# Fitting a nanobody to a Verrucomicrobiota nucleotidyltransferase

The target is a nucleotidyltransferase family protein from a Verrucomicrobiota bacterium. The site combines a surface of strands with neighboring loops rich in acidic residues. Every structure and outcome here comes from computational prediction, with nothing measured in the laboratory.

Target sequence: MDLFQELGALIGKLQEAQIDYALCGGFAVAAHGIVRATEDIDLMVQEEAMGKLRAVVEPTGFWLQPEPLFFKEGKVKIYRFVKTQSGERDFVILDVLAVTPAVRAAWETRCSLKTDFGPVPVVSREGLIQLKTLRGSGQDLDDIEKLKER

Starting nanobody: EVQLVESGGGLVQAGDSLRLSCTASGRSLGDYYVAWFRQAPGKEREFVSVILRSLNISDYADSVRGRFSISADSAKNTVYLQMNSLKPEDTAVYYCAVADGSRRRLRPNEEDYDHWGQGTQVTVSS

Numbering runs sequentially along each chain, rather than following an antibody scheme. The target's strands supply L69, R80, V82, T84, R89, D90, F91 and I93, and its loops supply E39, D40, W63, Q65 and E88. The nanobody approaches mainly with two loops, CDR2 and CDR3.

All substitutions are in the binder. Each mutant is made from, and compared with, the current lead, which is initially the starting nanobody.

## CDR2 and CDR3 across the site

Problem: What happens with N to R at position 56 in CDR2 and L to F at position 106 in CDR3?

Solution: The mutant ranks higher and becomes the current lead. R56 rests against target L69, as the asparagine did. F106 keeps the leucine's contacts with target T84 and F91 but loses V82. An aromatic ring may suit the surface beside F91, though either substitution could account for the gain.

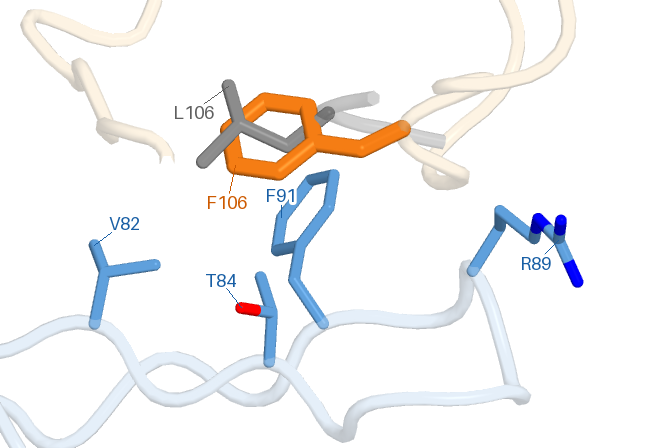
L to F at position 106 near target V82, T84, R89 and F91, with the old side chain gray, the new one orange and target residues blue. Only one of the repeated predictions is pictured each time, with dashes for its possible hydrogen bonds; a bond that most other predictions lack is treated as absent in the text.

Problem: How does CDR2 respond to L to Y at position 55 and S to G at position 58?

Solution: This mutant ranks far lower, with no reliable placement on the target. In the current lead, L55 lies against target F91 and makes a backbone hydrogen bond to R80, while S58 bonds to target Q65 through both backbone and side chain. Tyrosine adds bulk, and glycine removes a hydroxyl and loosens the chain. Either could unsettle the loop.

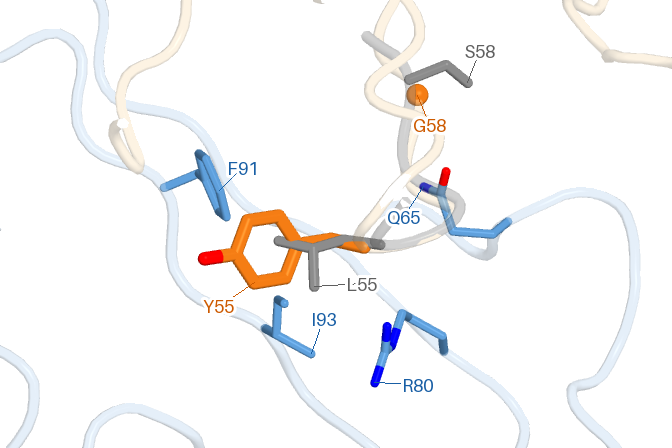
L to Y at position 55 and S to G at position 58, with target Q65, R80, F91 and I93.

Problem: What follows from R to N at both position 53 in CDR2 and position 104 in CDR3?

Solution: The ranking falls far lower, and the pose becomes uncertain. R53 has no consistent target contact to lose, but R104 lies against target E39 and F91 and forms salt bridges with E39 and D40. Short, neutral asparagine cannot supply those bridges, making position 104 the likelier cause.

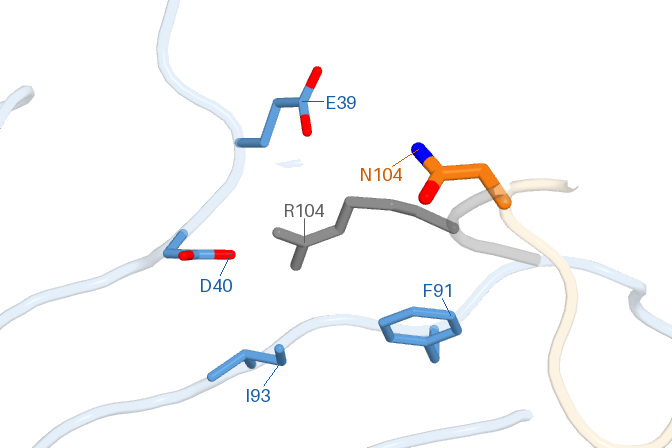
R to N at position 104, with target E39, D40, F91 and I93.

Problem: How does CDR3 fare with R to F at position 104 and P to E at position 108?

Solution: It ranks far lower, again without a dependable pose. Phenylalanine offers no charge to target E39 and D40. P108 makes no steady target contact, but glutamate could alter the loop's shape, so the two effects cannot be separated.

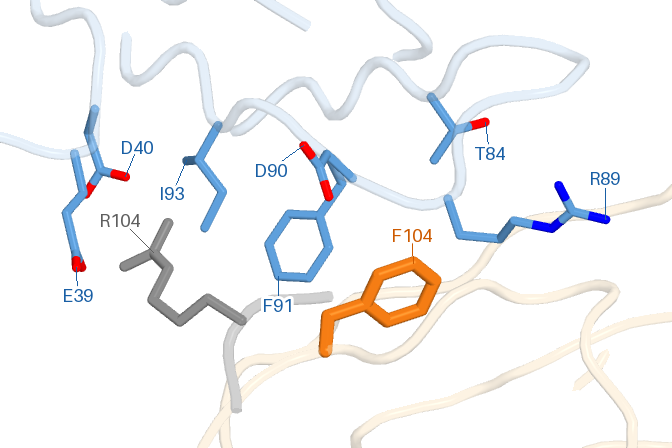
R to F at position 104, laid onto the earlier design's pose, with target E39, D40, T84, R89, D90, F91 and I93.

## The surface around target R89 and F91

Problem: What comes of Y to Q at position 33 in CDR1 and P to V at position 108 in CDR3?

Solution: The mutant ranks higher and takes over as the current lead. Q33 gives up the tyrosine's contact with target F91, while V108 gains one with target R89. Binder L52 now meets F91, I57 reaches Q65, and F106 touches V82. Both loops seem to settle differently, although neither substitution can be credited alone.

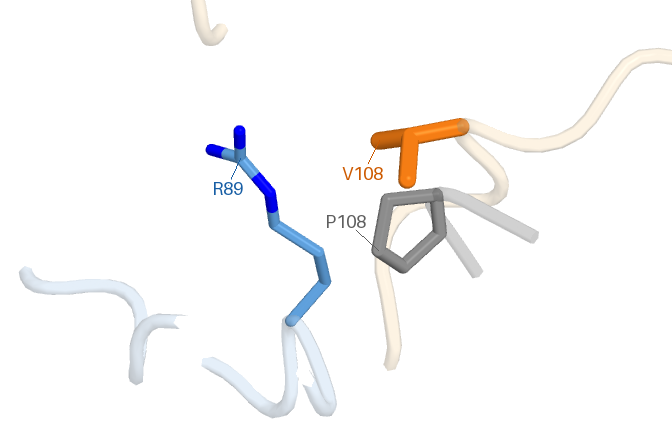
P to V at position 108, beside target R89.

Problem: What is the effect of D to N at position 59 in CDR2 and V to G at position 108?

Solution: The pair ranks lower. D59 has a hydrogen bond to target T84 and a salt bridge with R89, whereas neutral N59 only grazes T84. G108, lacking a side chain, hardly reaches R89. The loss plausibly reflects thinner support around that arginine from both loops.

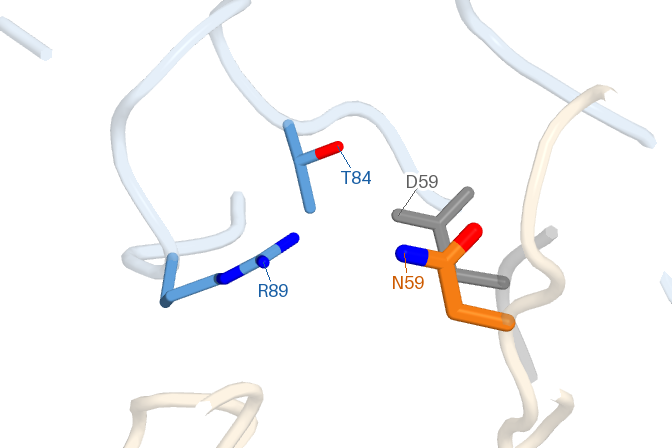
D to N at position 59, with target T84 and R89.

Problem: Where do L to R at position 55 and S to N at position 58 leave the design?

Solution: They leave it ranked lower. R55 keeps the contacts with target R80 and F91 and adds a salt bridge to D40, but binder R104 loses both D40 and F91. N58 retains only the backbone bond to target Q65. The two arginines may compete, so the new bridge simply replaces an existing one.

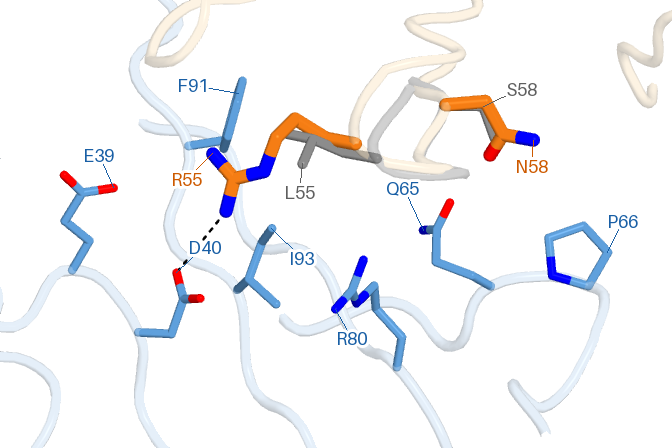
L to R at position 55 and S to N at position 58, with target E39, D40, Q65, P66, R80, F91 and I93.

Problem: What about L to I at position 55 together with V to N at position 108?

Solution: The mutant ranks far lower. Yet I55 still bonds to target R80 and touches F91, and N108 still lies against R89. The contacts do not explain the drop.

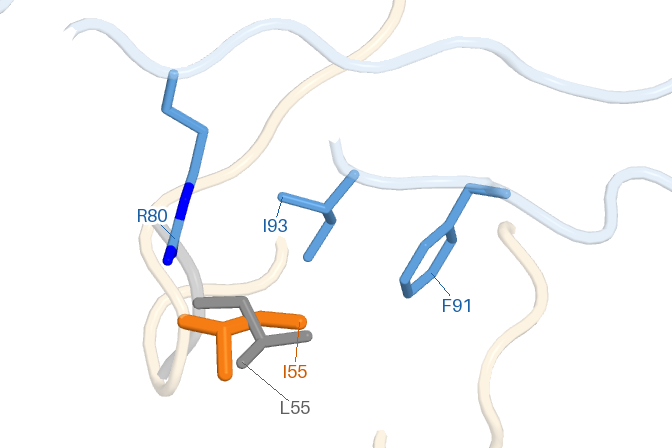
L to I at position 55, with target R80, F91 and I93.

## CDR2 along the target's strands

Problem: How do S to V at position 58 and F to Y at position 106 compare with the current lead?

Solution: Together they rank far lower. V58 trades the side-chain bond to target Q65 for contact with P66. Y106 gains a hydrogen bond to target T84 but loses V82 and the backbone bond that F106 makes with R89. Binder I57 also leaves Q65 and R80, and R105 loses packing against D90, suggesting that both loops shift.

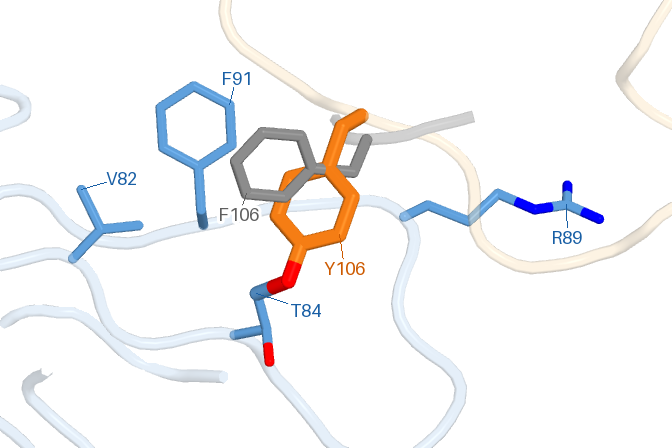
F to Y at position 106, with target V82, T84, R89 and F91.

Problem: What results from S to N at position 58 with R to K at position 105 in CDR3?

Solution: The ranking is about level, and the current lead stays. N58 keeps just the backbone bond to target Q65. K105 loses the arginine's contacts with target E88 and R89 but preserves the salt bridge to D90, so positive charge may be what matters there. Since N58 is tolerated here, R55 becomes the likelier culprit in their earlier pairing.

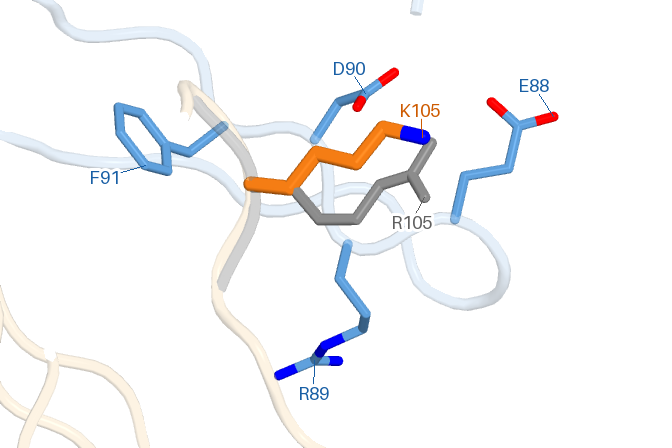
R to K at position 105, with target E88, R89, D90 and F91.

Problem: How does the loop take I to Y at position 57 and S to L at position 58?

Solution: This mutant ranks far lower and has no trustworthy pose. In the current lead, I57 nestles among target Q65, R80, V82 and F91, next to the bonds from S58 to Q65. Enlarging both residues may crowd this stretch, and leucine also lacks serine's hydroxyl.

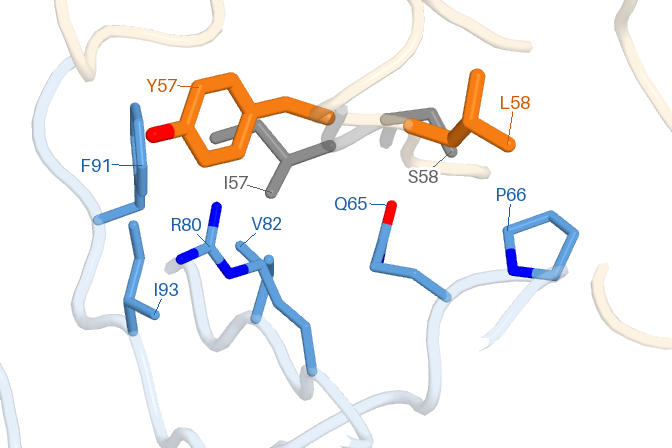
I to Y at position 57 and S to L at position 58, with target Q65, P66, R80, V82, F91 and I93.

Problem: What do L to V at position 55 and V to Y at position 108 do?

Solution: They rank far lower. V55 preserves the contacts with target R80 and F91, but Y108 only brushes T84 and R89. Binder D112 gains a salt bridge to R89, while I57 loses Q65, D59 loses its hydrogen bond to T84, and F106 loses V82. The large ring may displace its neighbors, though the smaller residue at 55 could contribute.

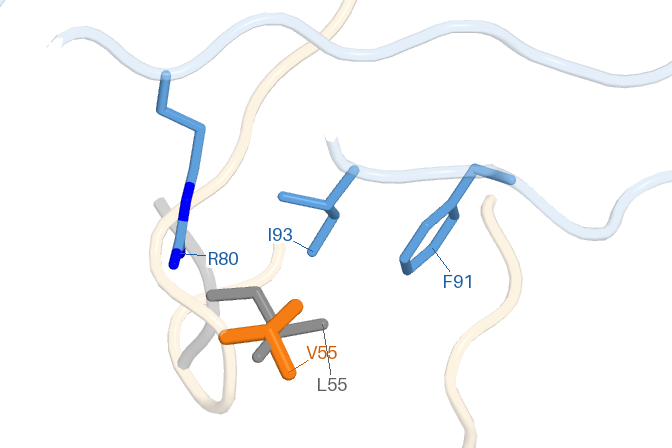
L to V at position 55, with target R80, F91 and I93.

## CDR3 between the acidic loop and the strands

Problem: How do R to Y at position 104 and F to W at position 106 perform?

Solution: The mutant ranks lower. Y104 makes a backbone hydrogen bond with target F91 but forfeits the salt bridges to E39 and D40. W106 adds a hydrogen bond to target T84 and loses V82, while binder L52 leaves F91. The added bonds apparently do not offset the lost charge and packing.

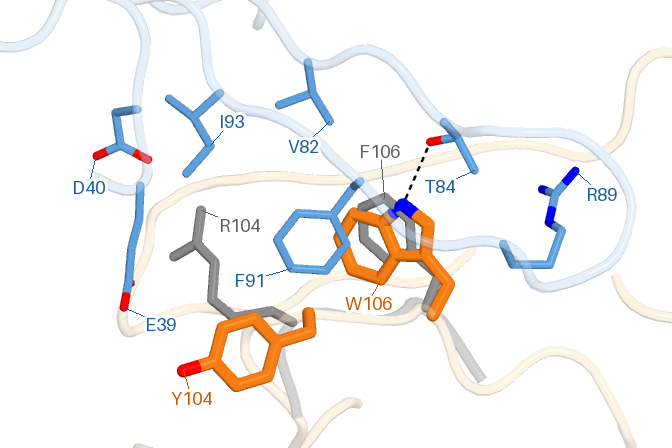
F to W at position 106 and R to Y at position 104, with target E39, D40, V82, T84, R89, F91 and I93.

Problem: What if S to R at position 58 accompanies R to Y at position 104?

Solution: This combination also ranks lower. R58 keeps its backbone bond to target Q65 and touches P66, but loses the side-chain bond. Y104 again bonds to the F91 backbone and leaves the acidic pair, and binder F106 loses T84. Every replacement of R104 accompanies a decline, which suggests that its charge matters.

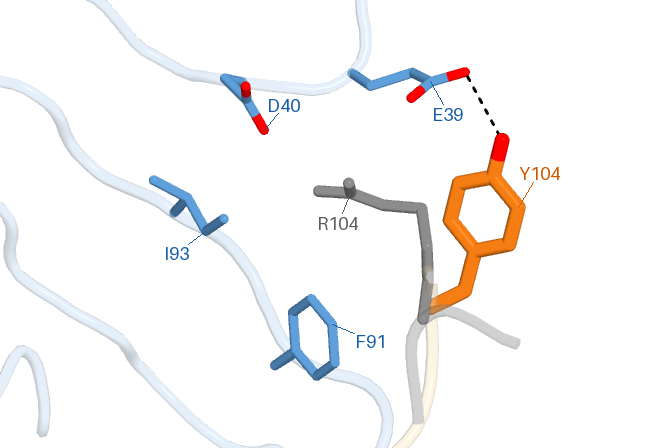
R to Y at position 104, with target E39, D40, F91 and I93.

Problem: What is the result of D to E at position 100 and G to N at position 101 in CDR3?

Solution: The mutant ranks higher and becomes the current lead. Neither position touches the target consistently, before or after. However, binder R103 gains a salt bridge to target E39, R104 swaps its own E39 bridge for a hydrogen bond to that residue's backbone, and R105 leaves R89. The substitutions may act indirectly, reshaping how the loop presents its arginines.

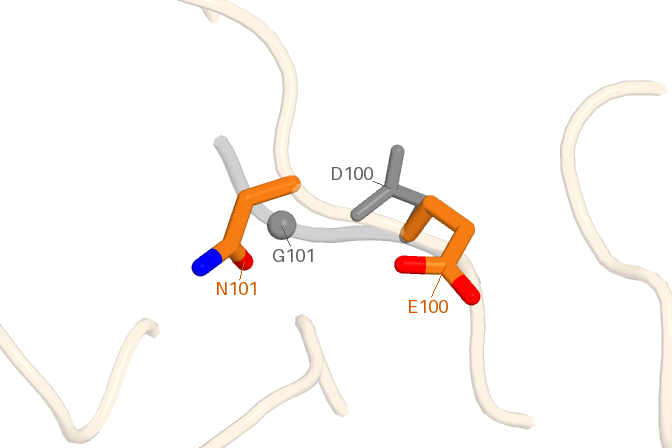
D to E at position 100 and G to N at position 101, with no target residue near enough to draw.

Problem: What happens with S to H at position 58 and F to L at position 106?

Solution: The ranking is far lower. H58 touches target P66 and keeps only the backbone bond to Q65. L106 holds T84, F91 and the R89 backbone but loses V82. Binder I57 leaves Q65 and R80, and D59 loses packing on T84. As with V58, CDR2 may be pushed aside, though position 106 changes in both cases too.

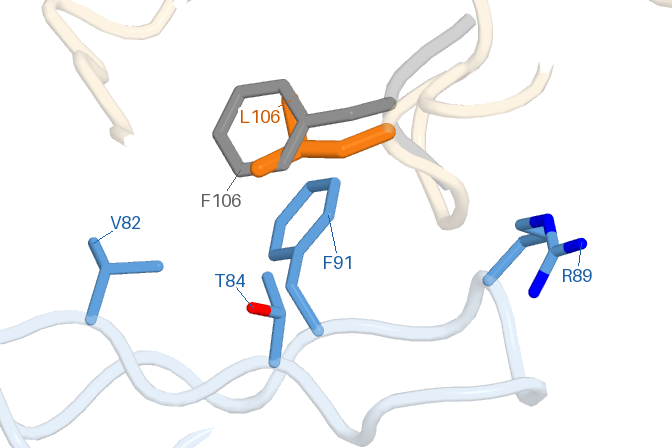
F to L at position 106, with target V82, T84, R89 and F91.

Problem: How does the design respond to L to F at position 55 and F to R at position 106?

Solution: It ranks far lower. F55 keeps the leucine's contacts, but R106 loses target V82 and F91 while gaining a hydrogen bond to T84. The salt bridges from binder D59 to R89 and from R103 to E39 disappear, although R104 regains its bridge to E39. A charged side chain probably suits this hydrophobic patch poorly.

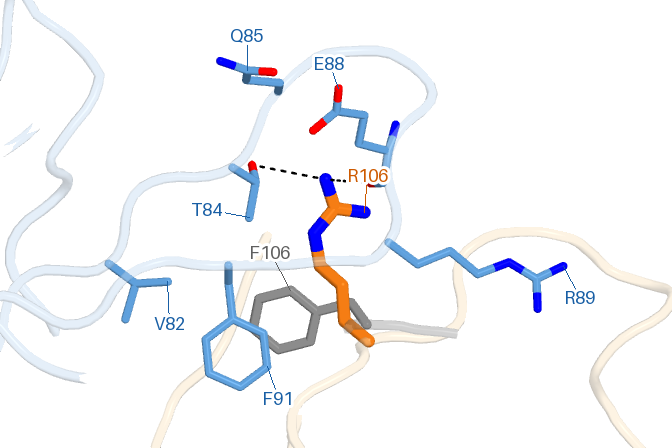
F to R at position 106, with target V82, T84, Q85, E88, R89 and F91.

## The assembled interface

The best design overall carries Q33, R56, E100, N101, F106 and V108. It ranks far higher than the starting nanobody, and its interface is predicted with confidence.

Final nanobody: EVQLVESGGGLVQAGDSLRLSCTASGRSLGDYQVAWFRQAPGKEREFVSVILRSLRISDYADSVRGRFSISADSAKNTVYLQMNSLKPEDTAVYYCAVAENSRRRFRVNEEDYDHWGQGTQVTVSS

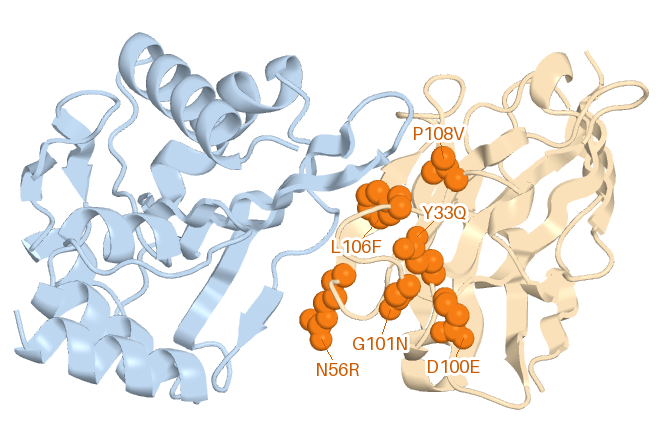
The final complex, with the target pale blue, the binder pale orange and side chains that differ from the start as orange spheres.

The predictions favor hydrophobic cover over target F91 and V82. Binder L52, L55, I57 and F106 surround F91, and the last two also reach V82. Leucine is preferred at 55, isoleucine at 57 and phenylalanine at 106, although every alternative is tested alongside a second substitution.

Around this center, the predictions favor matched polar groups: serine at binder position 58 for target Q65, with asparagine tolerated, and aspartate at 59 for T84 and R89, with compact valine at 108 also against R89. The acidic target residues E39, D40 and D90 call for arginines at 103 and 104 and either arginine or lysine at 105.

They disfavor removing the charge at 104, placing bulky or hydrophobic side chains at 58, and adding an arginine at 55 that may compete for D40. Above all, they disfavor gaining a hydrogen bond or salt bridge at the expense of the packing around F91 and V82.